# Side-chain swaps in an antibody Fv designed against ThiS

The target is the sulfur carrier protein ThiS from Vibrio: MQIKINDQTYSFEDGLTLSAVIDRQTLPQSGSVYALNEQIIPKVNWEKTPLKDGDEIALFQVIAGG

The starting Fv, numbered sequentially along each chain: VH: EVQLVESGPSLVKPSQTLSLTCSVTGDSSTNKAWNWIRKFPGNKLEFMGYIILAGYTIYKPSLKSRISITRDTSKNQYFLQLNSVTAEDTATYYCAREHQGLTRVKNRIDYWGQGTSVTVSS VL: DIQMTQTTSSLSASLGDGITISCRASQDISSYLNWYQQKPDGTVKLLIYYASTLQSGVPSRFSGSGSGTDYSLTISNLEQEDIATYFCQQDNSLPYTFGGGTKLEIK

Backbone model:
């Protein structure tokens, strides 16, 4: 499946969750907001949110930490 | 080419609500934060807040009780409302696009509107 | 809130000179420091982000340096178009905060 994350497209095997993609791509977890197809996905739901071909993930680092 | 244009009244009476519109052309990406920033007389800049997506907002805490930032995604427009204005709210108001990268070191406010001057006076 | 200080409010320099503008944060901002140019007509342009990364389309005569609490913008080979006010801004922590600006004049 092909997944867009911000400005870039990535290829993954089918059946991955949002949590799995975040972990595999070493994407930020604290201080971050993730949206799937323009809907915010709370952190408690990352591991139970399946992805499909053509999904678009938007990452925002809205809580700036020092 | 990305362009941002602020519009709204140039004069607002004390205690009223200041309402401004930011119109954006040349950008359709979803990984942006849309900022409102104002410049007071004397060149002091102040971050007011931003919006990501249609309902997630961050406000400067001192403004939180008076500010609202909203978005019309169909028109690519962003709105600022500032309630209960006083003469201290006299400033030039800017909307500005913040790019959000995959790593935090790529984050930056990369495009600014021309600014719109607002005077709060009787 | 993190206080950003530009102690020099104005500078005068000649065409072809180099100048350095200083910016100091009230606490460590880990290089999350941006520089903006505001020209006399009011237009604002990003120059440098993450302390030293040059924004696309900005001439290489602009450079940024620093770490921790102390940061600098350097402009070499000054040109007439560099007449502007220069602001630093931190994005280490919300709310974002700006320096008071340094106005550059060409004599």
């Amino acid at each position: 499946m092909q997944i867009k994350i911000n400005d870039q497209t990535y290829s993954f095997e089918d059946g991955l969750t949002l949590s799995a993609v975040i972990d595999r791509q070493t994407l930020p977890q604290s201080g971050s907001v993730y949206a799937l197809n323009e809907q915010i996905i709370p952190k408690v739901n990352w591991e139970k949110t399946p992805l499909k071909d053509g999904d678009e993930i938007a990452l925002f680092q809205v809580i700036a930490g020092g | 080419e990305v362009q941002l244009v602020e519009s709204g009244p140039s004069l607002v009476k004390p205690s009223q609500t200041l309402s401004l519109t930011c119109s954006v052309t040349g950008d359709s990406s979803t990984n942006k934060a849309w900022n409102w920033i104002r410049k007071f007389p004397g060149n002091k800049l102040e971050f007011m807040g931003y919006i990501i997506l249609a309902g997630y907002t961050i406000y400067k805490p001192s403004l939180k009780s008076r500010i609202s930032i909203t978005r019309d995604t169909s028109k690519n427009q962003y709105f600022l409302q500032l309630n209960s204005v006083t003469a201290e709210d006299t400033a030039t108001y800017y909307c500005a696009r913040e790019h959000q990268g995959l790593t935090r070191v790529k984050n930056r406010i990369d495009y600014w509107g021309q600014g719109t001057s607002v005077t709060v006076s009787s | 809130d993190i206080q950003m200080t530009q102690t020099t409010s104005s500078l005068s320099a000649s065409l072809g000179d180099g100048i350095t503008i200083s910016c100091r944060a009230s606490q460590d901002i880990s290089s999350y420091l941006n520089w903006y140019q505001q020209k006399p007509d009011g237009t604002v342009k990003l120059l440098i982000y993450y302390a030293s990364t040059l924004q696309s389309g900005v001439p290489s005569r602009f450079s940024g340096s620093g770490s921790g609490t102390d940061y600098s913008l350097t402009i070499s080979n000054l040109e007439q178009e560099d007449i502007a006010t220069y602001f630093c801004q931190q994005d280490n922590s919300l709310p974002y905060t700006f320096g008071g600006g340094t106005k550059l004049e060409i004599k």

All structures and outcomes here come from computation, with no affinity measured.

## Heavy Y to I at position 50 and Q to T at position 100; light S to L at position 93

Predicted binding is about the same, so the starting design remains the parent sequence. Heavy I50 gains packing on target F60, and light L93 on target I63 and G65. Heavy T100 still meets F60 but lacks the glutamine's hydrogen bonds to target N6 and Q61. Gains and losses may cancel.

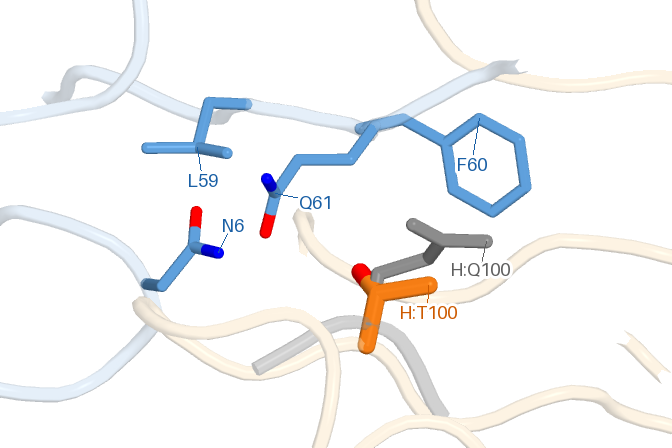
Heavy Q to T at position 100 near target N6, F60 and Q61, with the old side chain gray, the new one orange and target residues blue. Only one of the repeated predictions is pictured each time, with dashes for its possible hydrogen bonds; only those that persist from model to model count as bonds in the text.

## Heavy L to G at position 53 and T to Y at position 103; light D to S at position 91

The modelled interaction gets weaker. Glycine, having no side chain, gives up heavy L53's packing on target E38 and F60, and heavy L102 loses its packing on target N6. Heavy Y103 and light S91 only graze the target. No swap can be blamed individually, and none is kept.

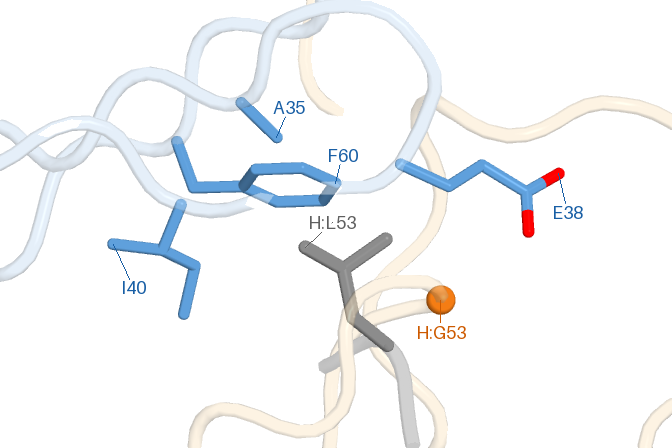
Heavy L to G at position 53, with target E38, I40 and F60.

## Heavy N to R at position 31 and Y to D at position 50

This pair is predicted to weaken binding greatly and is dropped. Heavy N31 rests against target N6 in the parent sequence, while heavy Y50 skims target V62. Adding charges there may be costly, but the variant's placement is too uncertain to tell.

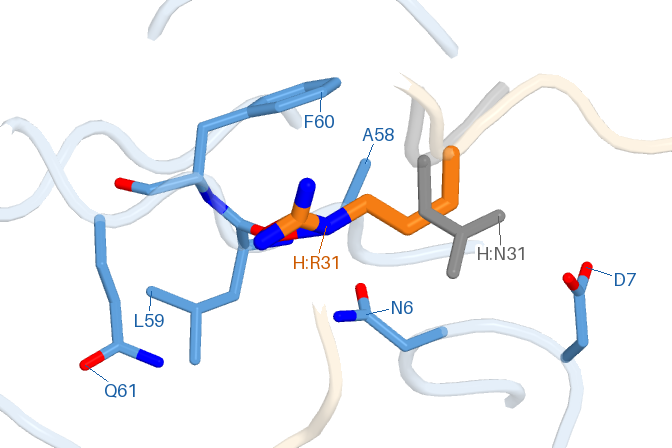
Heavy N to R at position 31, with target N6, D7 and F60.

## Heavy N to Q at position 31 and I to T at position 52

The modelled interface deteriorates sharply, with no reliable arrangement, and the parent sequence stands. Threonine is smaller and more polar than heavy I52, so it may cover hydrophobic target V33 and F60 poorly. Glutamine also lengthens the side chain beside target N6.

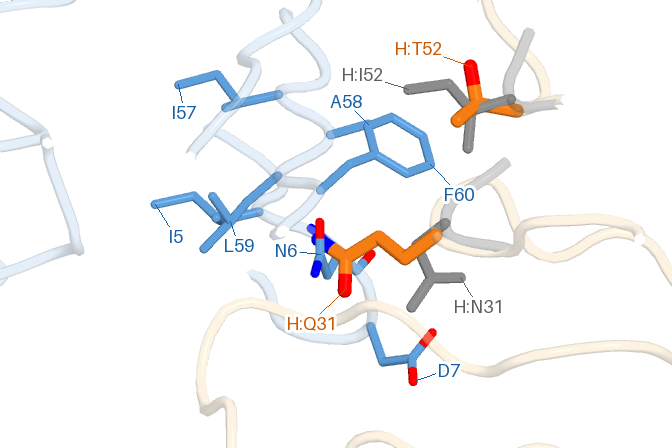
Heavy I to T at position 52 and N to Q at position 31, laid onto the parent's pose near target N6, D7 and F60.

## Heavy R to K at position 104 and N to T at position 107

Predicted binding is weaker, and both swaps are discarded. Heavy R104 packs against target Q61, which heavy N107 brushes. Lysine keeps the charge but lacks arginine's flat guanidinium group; without a dependable model, that explanation is tentative.

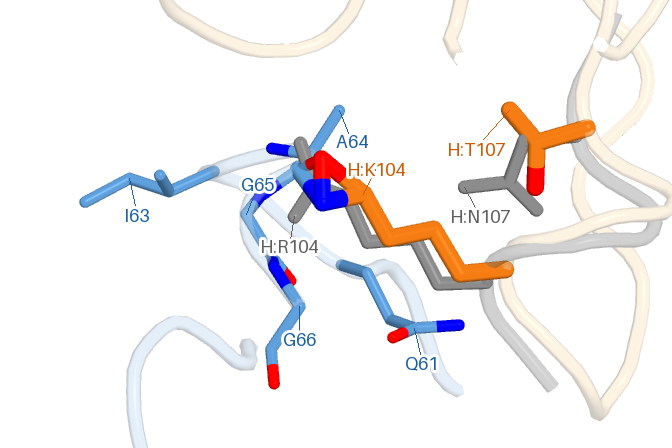
Heavy R to K at position 104 and N to T at position 107, with target Q61 and I63.

## Heavy Q to W at position 100; light N to T at position 92 and S to V at position 93

The modelled interaction gets much weaker, so the parent sequence stays. Heavy Q100 fits among target N6, F60 and Q61, where tryptophan may be too bulky. The light residues have little target contact to lose, but the variant's geometry is unresolved.

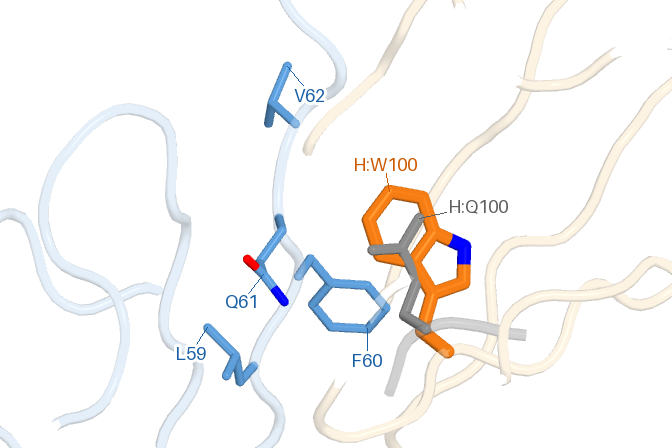
Heavy Q to W at position 100, with target F60, Q61 and V62.

## Heavy T to Q at position 30, L to G at position 53 and Q to E at position 100

These swaps are predicted to strengthen binding, and the variant becomes the parent sequence. Heavy Q30, longer than threonine, keeps a hydrogen bond to target E56 and adds one to the backbone of target E38. Heavy G53 again sheds packing, but its neighbor A54 now settles on target E38 and Q39, perhaps using the freed space.

Heavy E100 loses the hydrogen bond to the backbone of target Q61, while heavy G101 gains one to target N6. Credit belongs to the combination.

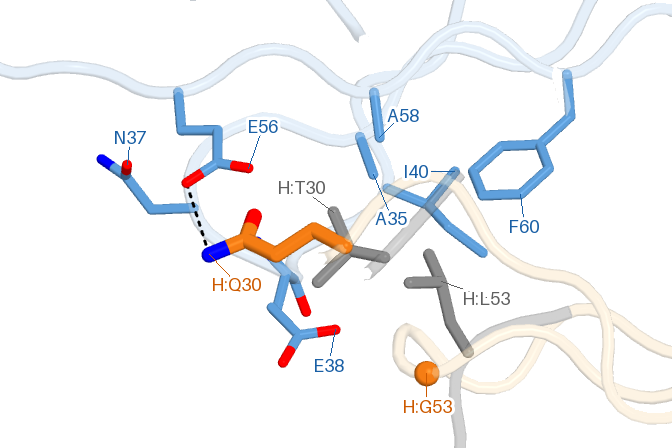
Heavy T to Q at position 30 and L to G at position 53, with target E38, E56 and F60.

## Heavy Y to E at position 56 and H to E at position 99

Predicted binding falls steeply, and neither swap survives. In the parent sequence, heavy Y56 covers target V33 and I40, and heavy H99 hydrogen-bonds to target D7. Glutamate plausibly suits neither a hydrophobic patch nor an acidic partner, though no trustworthy structure emerges.

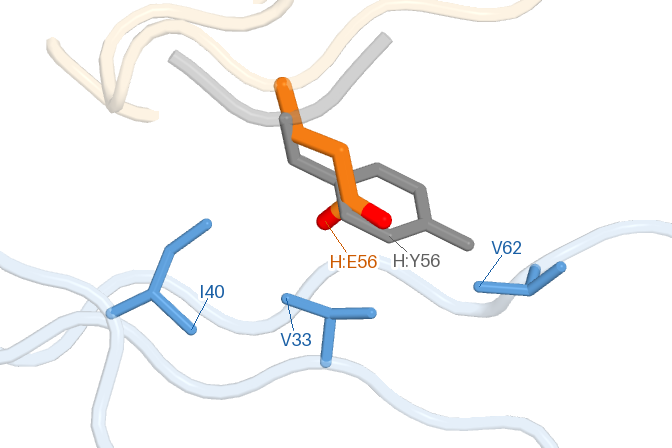
Heavy Y to E at position 56, with target V33, I40 and V62.

## Heavy K to Y at position 32; light N to T at position 92 and S to N at position 93

The modelled interface deteriorates badly, and the variant is set aside. Heavy K32 only grazes target F60, and the light residues skim the target's tail from I63 onward. These faint contacts do not explain the loss, and the new arrangement is uncertain.

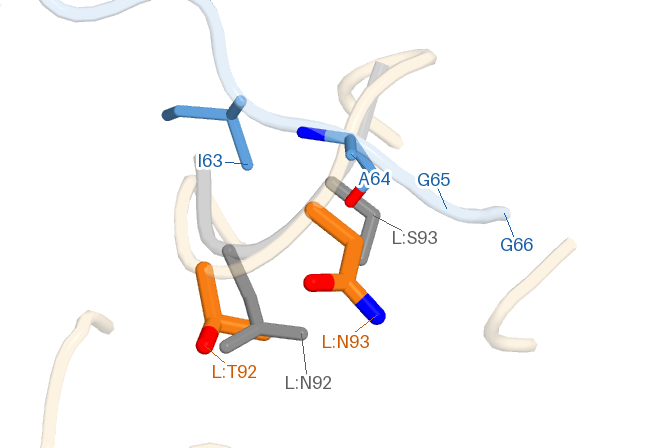
Light N to T at position 92 and S to N at position 93, with target I63 through G66.

## Heavy Q to V at position 30, I to L at position 52 and L to F at position 102

Binding is predicted to weaken greatly, leaving the parent sequence in place. Valine cannot supply heavy Q30's side-chain hydrogen bonds. The other swaps reshape heavy I52 against target F60 and enlarge heavy L102 against target I5, N6 and Q8. With no credible placement, any could be responsible.

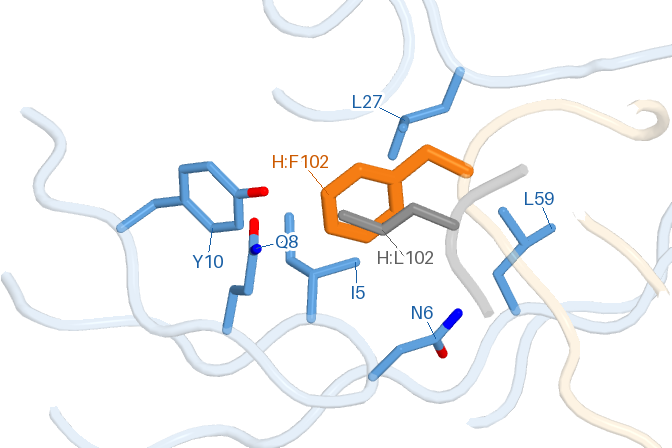
Heavy L to F at position 102, with target I5, N6 and Q8.

## Heavy A to K at position 54 and E to Q at position 100

The modelled interaction gets stronger, and both swaps carry forward. Restored heavy Q100 regains its hydrogen bond to the backbone of target Q61: an amide can donate to a carbonyl, whereas a carboxylate cannot.

Heavy K54 gives up alanine's packing on target Q39 and I40 but forms a backbone-to-backbone hydrogen bond with target E38. Heavy I52 also gains packing on target V33 and I40. Either swap, or both, may drive the gain.

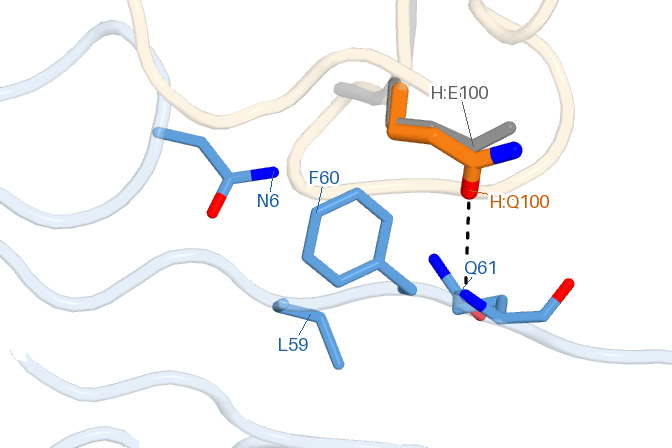
Heavy E to Q at position 100, with target N6, F60 and Q61.

## Heavy Y to G at position 50, Y to K at position 56 and T to L at position 103

Predicted binding is far weaker, and the parent sequence is retained. Heavy K56 still lies on target V33 and I40, while heavy positions 50 and 103 contribute little contact before or after. The Fv shifts, however, and heavy R104 leaves target I63. Removing two aromatic rings may undermine the binding surface's shape.

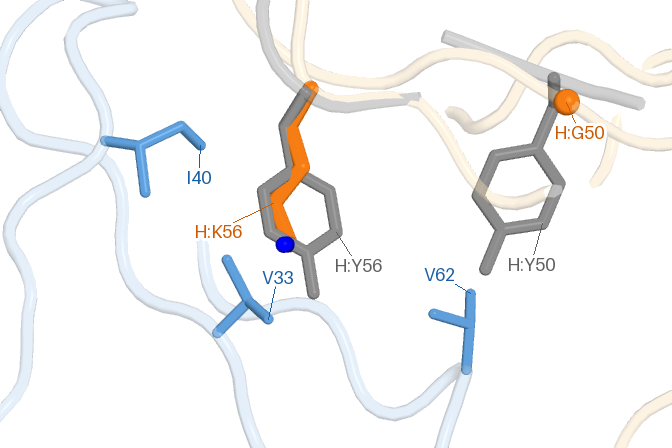
Heavy Y to K at position 56 and Y to G at position 50, with target V33, I40 and V62.

## Heavy S to K at position 28 and G to D at position 55; light D to S at position 91

The modelled interface improves, making this the parent sequence. None of these positions holds a steady target contact before or after, so the effect is probably indirect. Heavy I58 now packs on target V62, and light L94 forms backbone-to-backbone hydrogen bonds with target I63 and G65. Heavy L102 loses its hydrogen bond to target Q61.

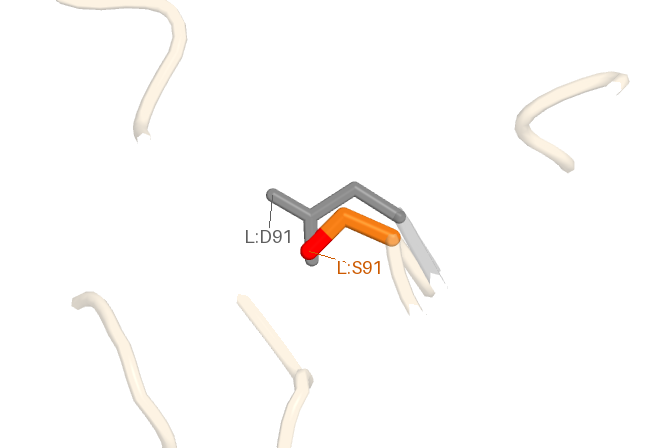
Light D to S at position 91, with no target residue near enough to draw.

## Heavy K to R at position 32, A to L at position 33 and T to H at position 103

The modelled interaction gets far weaker, and the swaps are abandoned. Heavy R32 and H103 remain peripheral. Heavy L33 packs on target F60 where alanine only brushed it, but heavy I52 loses target V33 and I40, and heavy L102 loses target I5. Extra bulk may displace established hydrophobic contacts, outweighing two new hydrogen bonds elsewhere.

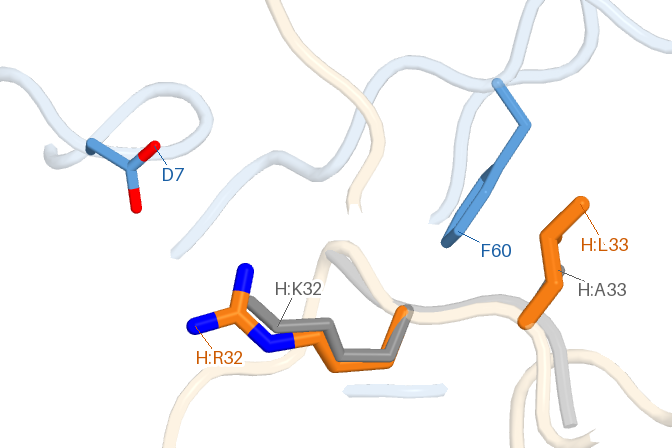
Heavy K to R at position 32 and A to L at position 33, with target D7 and F60.

## Heavy N to L at position 31, Y to H at position 50 and H to Y at position 99

Predicted binding drops sharply, so nothing carries forward. Heavy N31 and H99 both hydrogen-bond to target D7 in the parent sequence. Leucine's side chain cannot do this, and tyrosine has a different reach. Heavy Y50's contacts are marginal, and the variant is too poorly placed to confirm a cause.

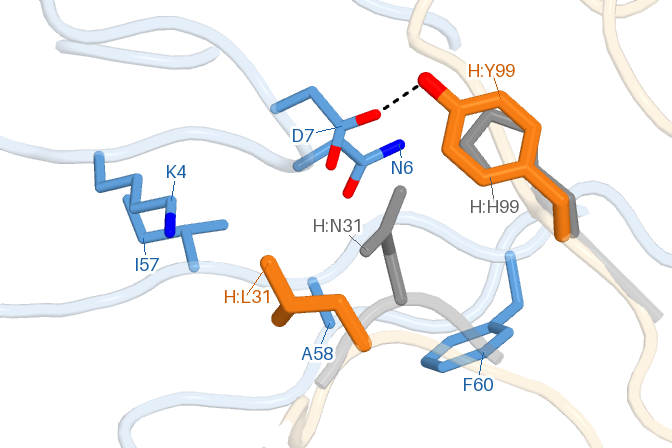
Heavy N to L at position 31 and H to Y at position 99, with target N6, D7 and F60.

## Heavy Q to R at position 30; light A to S at position 51 and N to K at position 92

This variant is predicted to weaken binding and is not kept. Heavy R30 forms salt bridges with target E38 and E56 but loses glutamine's hydrogen bond to the E38 backbone. Both hydrogen bonds to target D7 also disappear, while the light swaps add little contact. Charge pairing apparently fails to repay these losses.

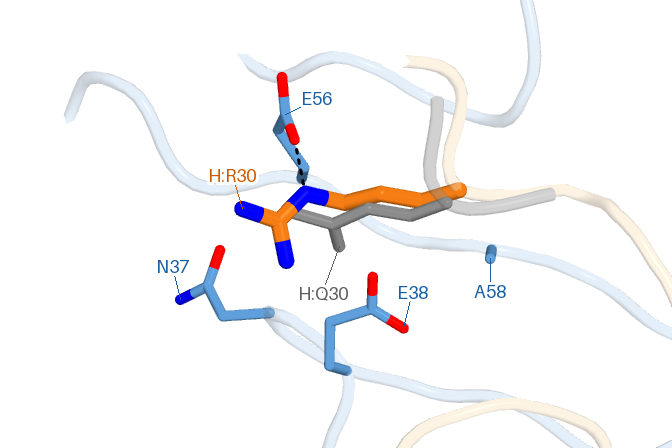
Heavy Q to R at position 30, with target N37, E38 and E56.

## Heavy Q to R at position 30 and H to Q at position 99

The modelled interface deteriorates greatly, and the parent sequence holds. Heavy R30 makes the same salt bridges, while heavy Q99 lacks histidine's hydrogen bond to target D7. The previous variant also lost that bond yet suffered less, so histidine may additionally support its loop.

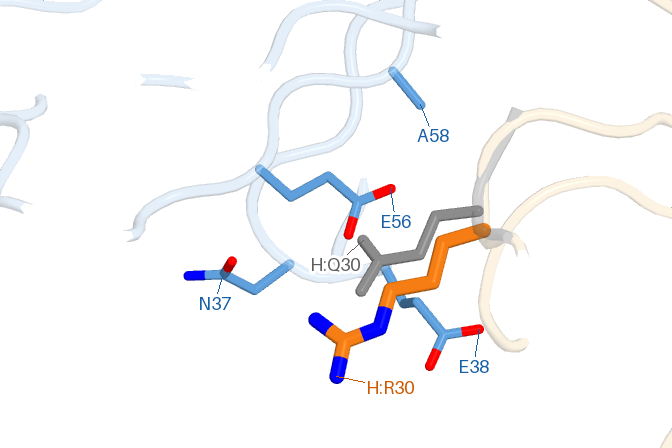
Heavy Q to R at position 30, with target E38, E56 and A58.

## Heavy K to Y at position 32, Y to F at position 50 and N to R at position 107

Predicted binding is much weaker, and the variant is dropped. The original residues only skim target F60, Q61 and V62, and no reliable structure forms, so contacts leave the loss unexplained.

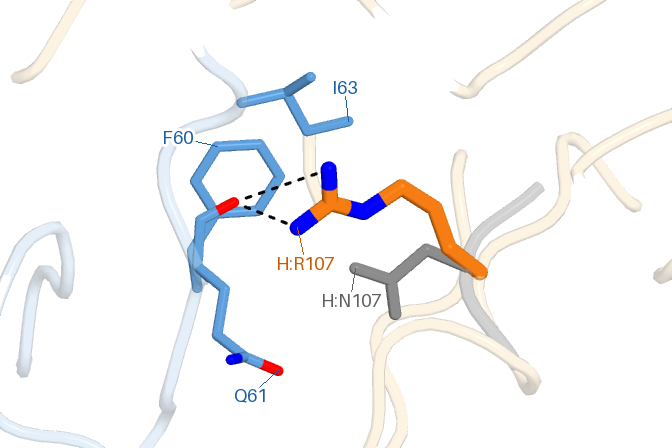
Heavy N to R at position 107, with target F60, Q61 and I63.

## What ThiS wants from a binder

The best design overall carries heavy K28, Q30, G53, K54 and D55 with light S91. Its interface is confidently modelled, and its predicted binding is far stronger than the starting design's.

Its sequence is: VH: EVQLVESGPSLVKPSQTLSLTCSVTGDKSQNKAWNWIRKFPGNKLEFMGYIIGKDYTIYKPSLKSRISITRDTSKNQYFLQLNSVTAEDTATYYCAREHQGLTRVKNRIDYWGQGTSVTVSS VL: DIQMTQTTSSLSASLGDGITISCRASQDISSYLNWYQQKPDGTVKLLIYYASTLQSGVPSRFSGSGSGTDYSLTISNLEQEDIATYFCQQSNSLPYTFGGGTKLEIK

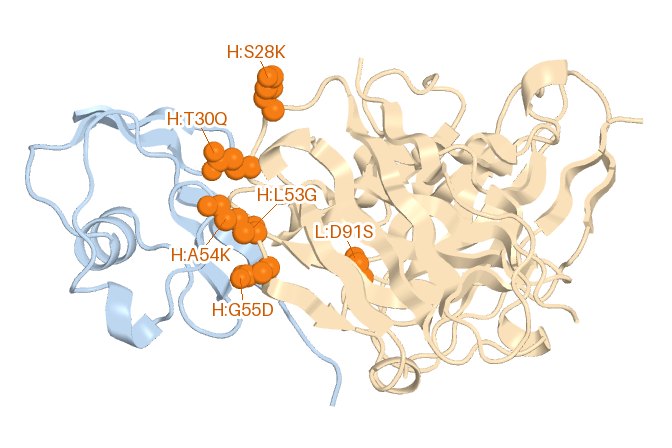
The final complex, with the target pale blue, the binder pale orange and side chains that differ from the start as orange spheres.

The predictions favor hydrophobic cover for target V33, I40, F60 and V62, supplied by heavy I52, Y56 and I58, with heavy L102 against target I5. They favor well-fitted hydrogen-bond donors at polar sites: heavy N31 and H99 for target D7, Q30 for the backbone of target E38, and Q100 for the backbone of target Q61.

Heavy R71 forms a salt bridge with target E38, and heavy R104 packs on target Q61 and I63. Heavy K54, heavy G101 and light L94 hydrogen-bond through their backbones, so loop shape probably matters too.

The predictions disfavor replacing heavy N31, I52, Y56 or H99, adding bulk at heavy positions 32, 33 or 100, and trading heavy Q30 for arginine's salt bridges. Every variant combines several swaps, so these preferences for individual positions remain inferences.